# Tuning a nanobody against a Clostridium DUF6877 family protein

The starting design is a 112-residue nanobody that sits against a mostly helical surface of its target, a DUF6877 family protein from Clostridium.

Target: MNKQEKIIQIENIDDLINYSDRVPTVILQDVEKRIGDYLAMGGSYNDPYLKQQFRFINNYFKRYGITEK

Starting nanobody: EVQLVESGGGLVQAGGSLRLSCVASGIDISLYAMAWYRQPPGNERDWVATIFLSSIDYADSVKGRFTVSRDNAKNTLYLQMNSLEPEDTATYYCWDYKNQIWGQGTLVTVSS

The predicted pose of the binder on its target:
């Protein structure tokens, strides 16, 4: 696991953008829509809800061993 | 400091088109959710559209007629308004969800 490459983890919006090409389109679109809807309804960028959405992507990365390269 | 400056408003006949711009400084609009709102004369401010990353949502009253886009190199948000109706007359504002900042607005008047 820790041989200079680590499983990708999305921790913030910058990470989401930087690694978006490593996320299946259907997963990425769903997460972005959920976060966008949440913010439009008055949610905050610092709320746990965003981390919950990132977890869906991170579970995919862990399941399939997707690393930073 | 964060600033939002709307422009492109004006007088247009019903059925016409207009493109509004919102130039942002102090915030990277490629990362953060932005919105367009409008305030008809004598009325409350109404939500028009929200853009976050690749997700864009529109109010039912403008779907199919209005399009949001952005130019990340210019840090500018756009609102393309087609098939304008007198009911679209309002001051249009852009909104920054992260810092909760409004622009000063740009007036759109649609004549019948």

Numbering is sequential along each chain, not by an antibody scheme. The binder's CDR2 lies across the target's Ile13, Leu16 and Ile17 and the helix spanning Glu32 to Ala40, while CDR1 and CDR3 both reach the target's loop residue Tyr45. Every structure and outcome here comes from computation, not from laboratory measurement. Each round alters the incumbent, the best design so far.

## Round 1

Binder Ser55 rests against target Glu32 and Lys33, while binder Asp57 forms a salt bridge with Lys33 but lies near the like-charged Asp37. What do Ser55Asp and Asp57Pro do together?

Predicted affinity falls, and no reliable pose emerges. Placing a carboxylate beside target Glu32 while removing the salt bridge could explain it.

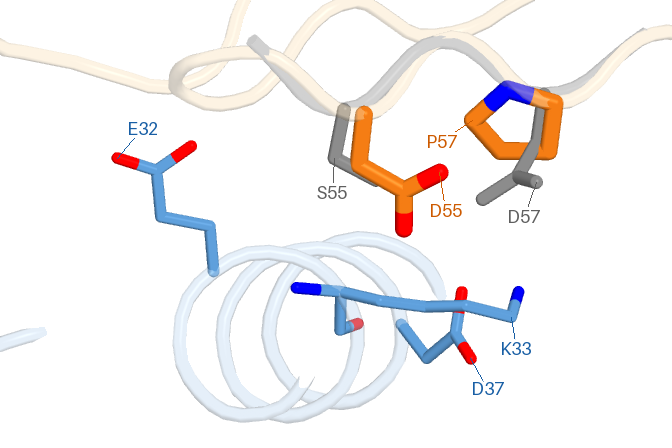
Ser55Asp and Asp57Pro overlaid on the incumbent's pose near target Glu32, Lys33 and Asp37, with old side chains gray, new ones orange and target residues blue. Here and below, any dashes link polar atoms that lie close in one sampled model; a bond that most other predictions lack is treated as absent in the text.

## Round 2

The binder's Tyr97, in CDR3, lies against target Leu39 and Ala40. How does Tyr97Trp fare?

Predicted binding is weaker, with the nanobody's placement uncertain. Tryptophan is still aromatic, but its larger ring may not fit here.

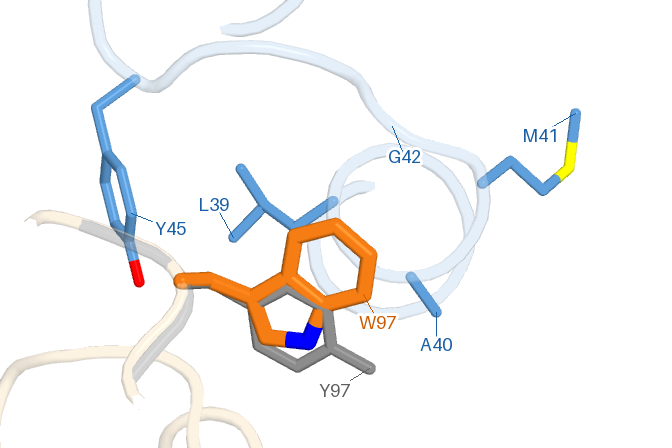
Tyr97Trp overlaid on the incumbent's pose beside target Leu39, Ala40 and Tyr45.

## Round 3

Binder Ser54 hydrogen-bonds to target Glu32, with a backbone bond as well, and binder Lys98 leans on target Tyr45. What follows from Ser54Leu with Lys98Glu?

The variant scores below the incumbent and has no dependable pose. Leucine lacks serine's hydroxyl and glutamate reverses a charge, so either could be responsible.

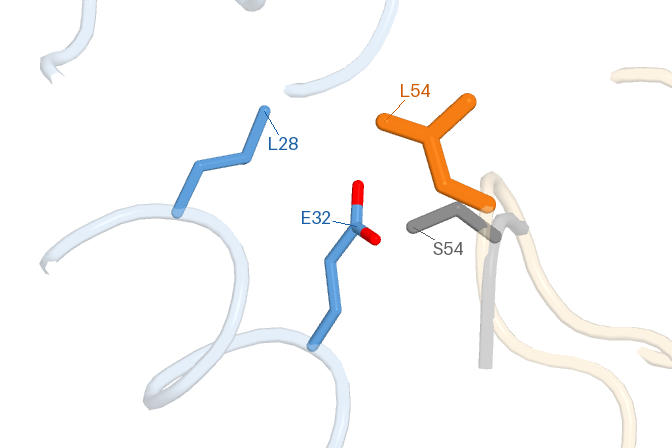
Ser54Leu near target Leu28 and Glu32.

## Round 4

Binder Phe52 nestles among target Ile13, Ile35, Gly36 and Leu39, and binder Tyr97 meets Leu39 and Ala40. What happens with Phe52Leu and Tyr97Arg?

This is expected to be a weaker binder, and it cannot be placed confidently. Removing both rings probably leaves the hydrophobic patch poorly covered.

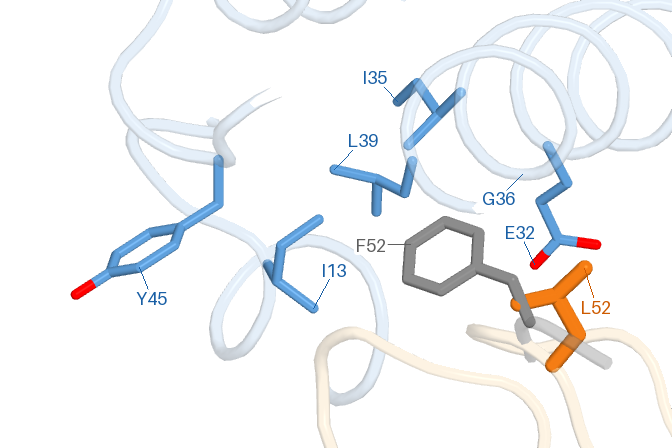
Phe52Leu among target Ile13, Ile35, Gly36 and Leu39.

## Round 5

Binder Ser30 only grazes target Ile17, whereas Phe52 covers the patch around target Ile35. How do Ser30His and Phe52Tyr compare with the incumbent?

Predicted affinity drops, and the binding mode is unresolved. Tyrosine's hydroxyl may be costly in nonpolar surroundings, though the histidine could also matter.

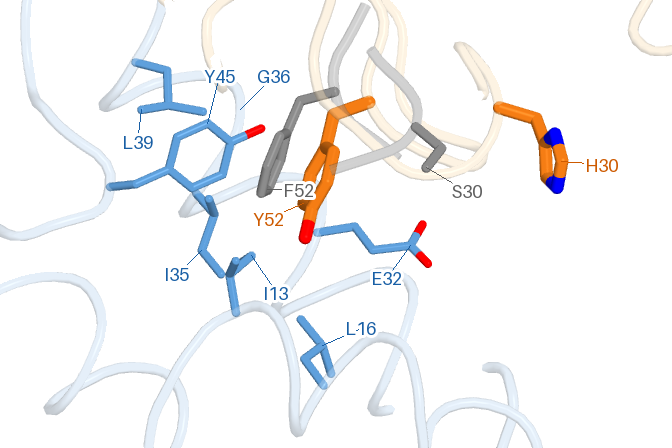
Phe52Tyr and Ser30His, with target Ile13, Leu16, Ile35 and Leu39.

## Round 6

Binder Ala33 touches target Leu39 and makes a backbone hydrogen bond to Tyr45, while binder Ser55 adjoins target Glu32 and Lys33. What comes of Ala33Ile with Ser55Asp?

Binding is predicted to be weaker, with no trustworthy pose. Isoleucine may crowd a space suited to alanine, or aspartate may repel target Glu32.

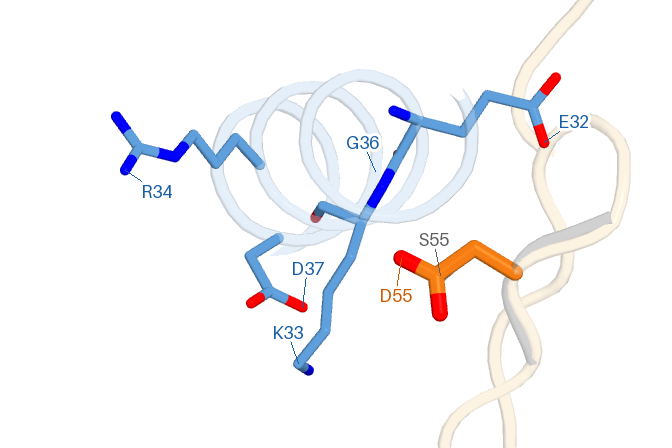
Ser55Asp overlaid on the incumbent's pose near target Glu32, Lys33 and Asp37.

## Round 7

In CDR1, Ser30 brushes target Ile17 and Ala33 meets target Leu39 and Tyr45. What is the effect of Ser30Arg and Ala33Asp?

The pair scores below the incumbent, leaving the pose in doubt. Aspartate brings both bulk and charge toward target Leu39, a plausible cost, but the arginine's share is unknown.

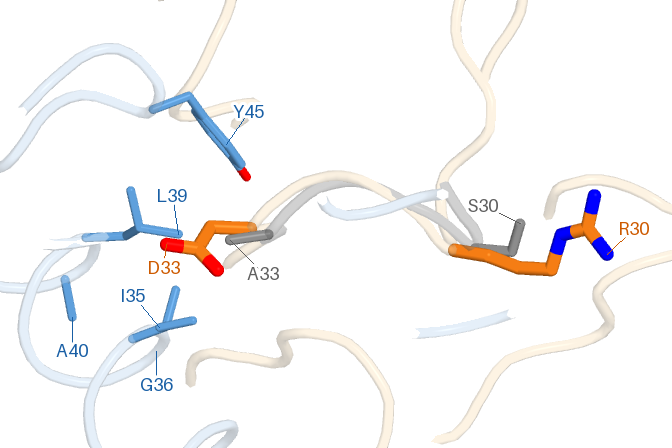
Ala33Asp and Ser30Arg overlaid on the incumbent's pose, with target Leu39, Ala40 and Tyr45.

## Round 8

Binder Thr50 makes glancing contact with target Ala40, near where binder Phe52 meets Gly36 and Leu39. How do Thr50Ser and Phe52Tyr fare?

Predicted affinity falls, without a convincing pose. Both substitutions make the surface more polar, which may suit this greasy patch poorly.

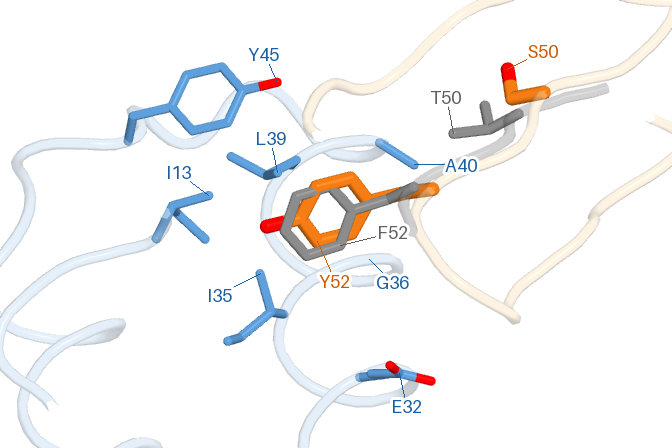
Phe52Tyr and Thr50Ser near target Ile35, Gly36, Leu39 and Ala40.

## Round 9

Binder Phe52 occupies the target's hydrophobic patch, and Ser55 borders target Glu32 and Lys33. What if Phe52Tyr accompanies Ser55Val?

A weaker binder is expected, its position unsettled. Besides the added ring hydroxyl, valine puts a nonpolar branch beside charged residues, and either might hurt.

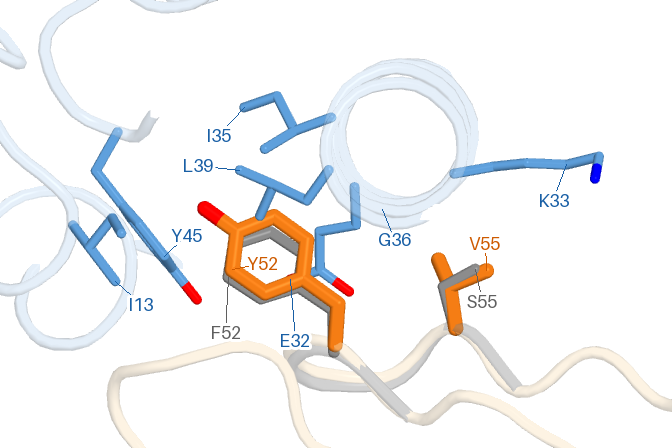
Phe52Tyr and Ser55Val overlaid on the incumbent's pose near target Glu32, Lys33, Ile35 and Leu39.

## Round 10

The binder's Phe52 and Tyr97 both contact target Leu39. Where do Phe52Tyr and Tyr97Val leave the design?

It scores below the incumbent and lacks a reliable pose. Valine may be too short to replace the ring. Tyrosine at binder position 52 has now lost with four different partners, which casts suspicion on it without isolating it.

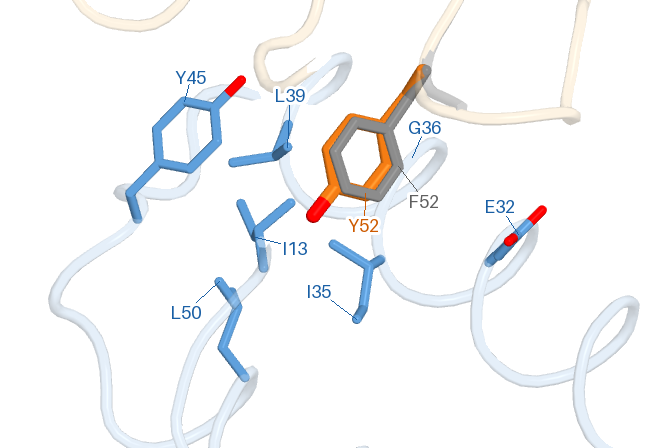
Phe52Tyr overlaid on the incumbent's pose among target Ile13, Ile35, Leu39 and Tyr45.

## Round 11

Binder Tyr32 rests on target Tyr45, and binder Asp57 pairs with target Lys33 while lying close to Asp37. What do Tyr32Asp and Asp57Thr bring?

Predicted affinity rises sharply, and both substitutions enter the incumbent. Binder Asp32 scarcely reaches Tyr45, but Thr57 hydrogen-bonds to target Asp37 and sits against Ala40. Trading repulsion for a hydrogen bond may outweigh the lost salt bridge, although neither substitution is tested alone.

Packing shifts too: binder Ala33, Trp47 and Phe52 gain target Tyr45, Ala40 and Glu32 respectively, while binder Leu53, Ser55 and Tyr97 lose Leu16, Glu32 and Ala40.

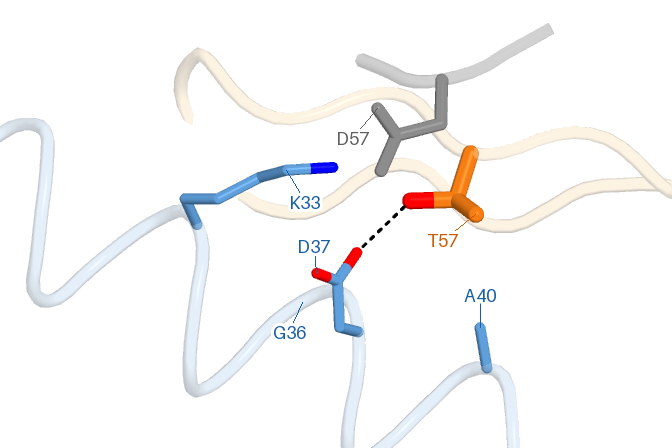
Asp57Thr beside target Lys33, Gly36, Asp37 and Ala40.

## Round 12

Binder Thr50 now sits against target Ala40. What does Thr50Val, swapping its hydroxyl for a methyl, do?

Predicted binding is weaker. Valine touches target Leu39 as well as Ala40, and binder Ser55 and Thr57 gain packing, but Phe52 loses target Gly36 and Leu39. The valine may gain its contact at the ring's expense.

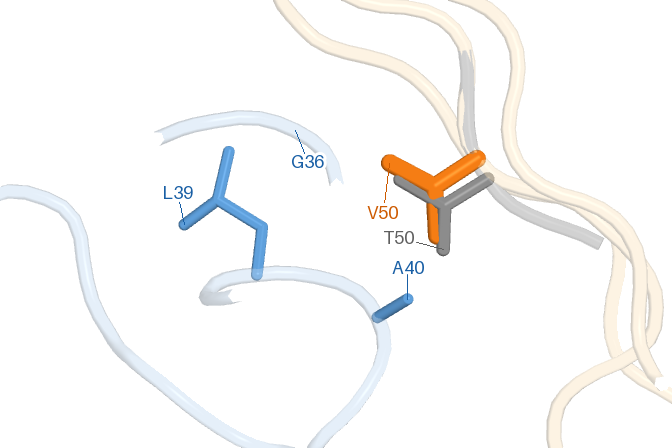
Thr50Val near target Gly36, Leu39 and Ala40.

## Round 13

Binder Leu53 lies against target Glu32, while Gln100 in CDR3 has no lasting target contact. How do Leu53Arg and Gln100Glu perform?

The variant scores above the incumbent and replaces it. Arg53 keeps the packing on target Glu32, adds a salt bridge to it and hydrogen-bonds to Ser20. Binder Ala33 loses its contacts with target Tyr45, and Phe52 leaves Gly36. Since Glu100 makes no steady contact either, arginine is the likelier cause, though this pairing cannot prove it.

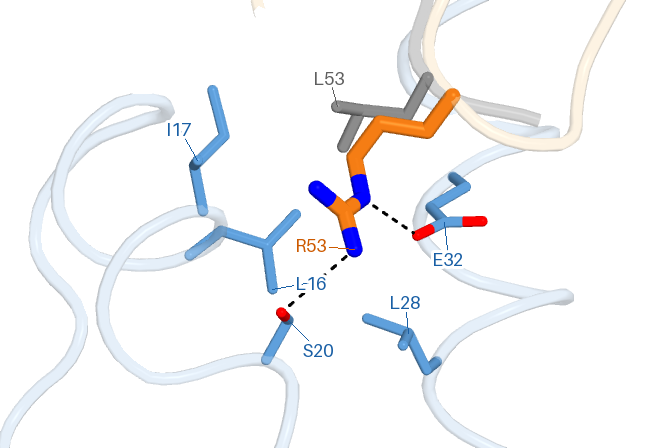
Leu53Arg among target Leu16, Ile17, Ser20 and Glu32.

## Round 14

Binder Thr50 touches target Ala40, and Phe52 now lies on target Ile13, Leu16, Glu32 and Ile35. What results from Thr50Trp with Phe52Lys?

Predicted affinity falls steeply, and no credible pose remains. Tryptophan probably overfills threonine's space, while lysine would bring charge into a largely hydrophobic site, despite the nearby glutamate.

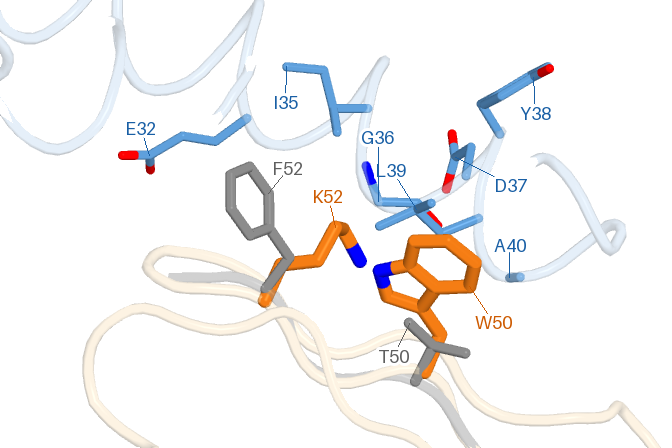
Phe52Lys and Thr50Trp overlaid on the incumbent's pose near target Glu32, Ile35, Leu39 and Ala40.

## Round 15

Binder Ser54 still holds target Glu32 through its hydrogen bonds. What does Ser54Asp do?

The result is expected to be a weaker binder. Asp54 keeps no stable target contact, although binder Ala33 recovers its packing and backbone bond with target Tyr45. Like leucine earlier, aspartate lacks the hydroxyl that appears to suit Glu32, and it probably repels that residue too.

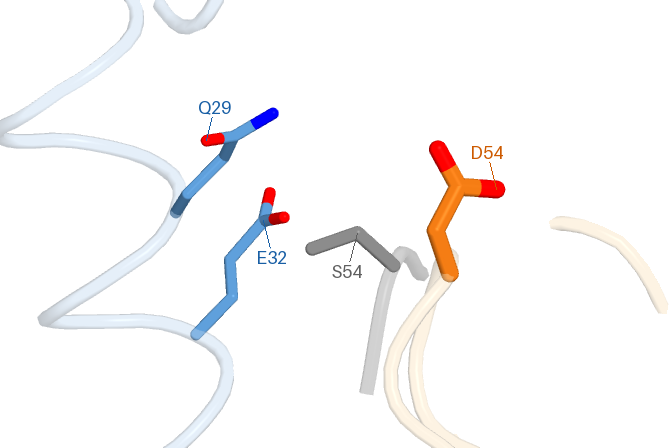
Ser54Asp near target Gln29 and Glu32.

## Round 16

The binder's Asp28, in CDR1, has no persistent contact with the target. How does Asp28Thr fare?

Predicted binding is stronger, so the substitution is kept. Thr28 makes no steady contact either, but binder Asp32 takes over target Ile17 from Leu31, Ala33 regains packing on Tyr45, and Phe52 returns to Gly36. The effect seems indirect, perhaps through loop shape, and the contacts do not reveal its cause.

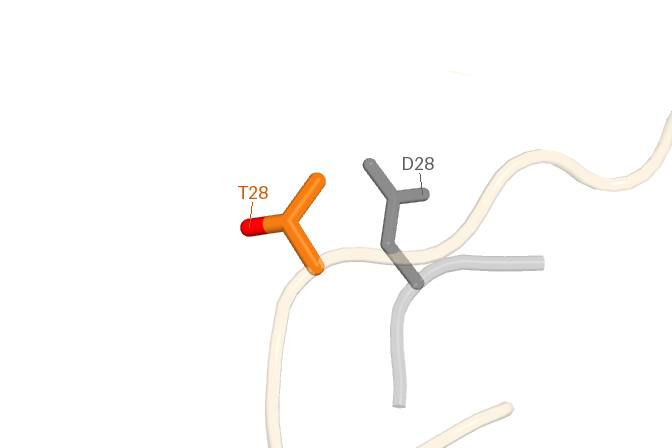
Asp28Thr, with no target residue close enough to be drawn.

## The final design

The best design overall comes from round 16 and carries Asp28Thr, Tyr32Asp, Leu53Arg, Asp57Thr and Gln100Glu. Its predicted affinity is far above the starting design's, and its interface is modelled with confidence.

Final nanobody: EVQLVESGGGLVQAGGSLRLSCVASGITISLDAMAWYRQPPGNERDWVATIFRSSITYADSVKGRFTVSRDNAKNTLYLQMNSLEPEDTATYYCWDYKNEIWGQGTLVTVSS

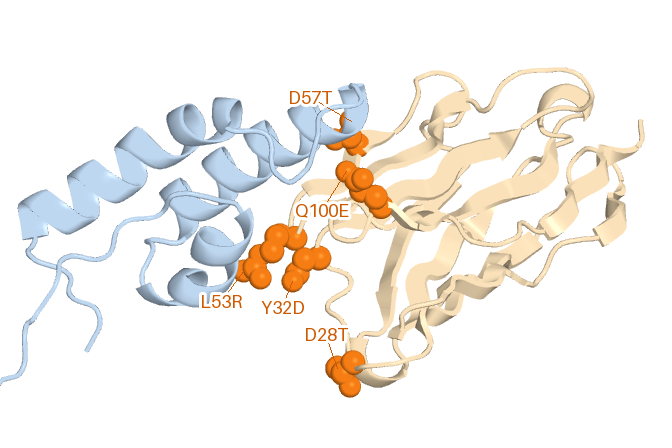
The final complex, with the target pale blue, the binder pale orange and side chains that differ from the start as orange spheres.

## What this target wants

The predictions favor a CDR2 with a hydrophobic center and matched polar edges. Binder Phe52 covers target Ile13, Leu16, Ile35, Gly36 and Leu39. Beside it, a long cationic Arg53 reaches target Glu32 and Ser20, and a small Ser54 donates hydrogen bonds to Glu32. Neutral Thr57 bonds to target Asp37 and joins binder Thr50 and framework Trp47 around Ala40.

The other loops hold the flanks. Binder Asp32 rests on target Ile17, while small Ala33, aromatic Tyr97 and Lys98 surround target Tyr45. Tyr97 also packs against Leu39 and bonds to its backbone, and Lys98 forms a salt bridge with target Asp14.

The predictions argue against acidic side chains facing target Glu32 or Asp37, valine at binder position 50 and tryptophan at 97. They also discourage replacing Phe52 or enlarging Ala33, though that evidence comes only from paired substitutions with uncertain poses.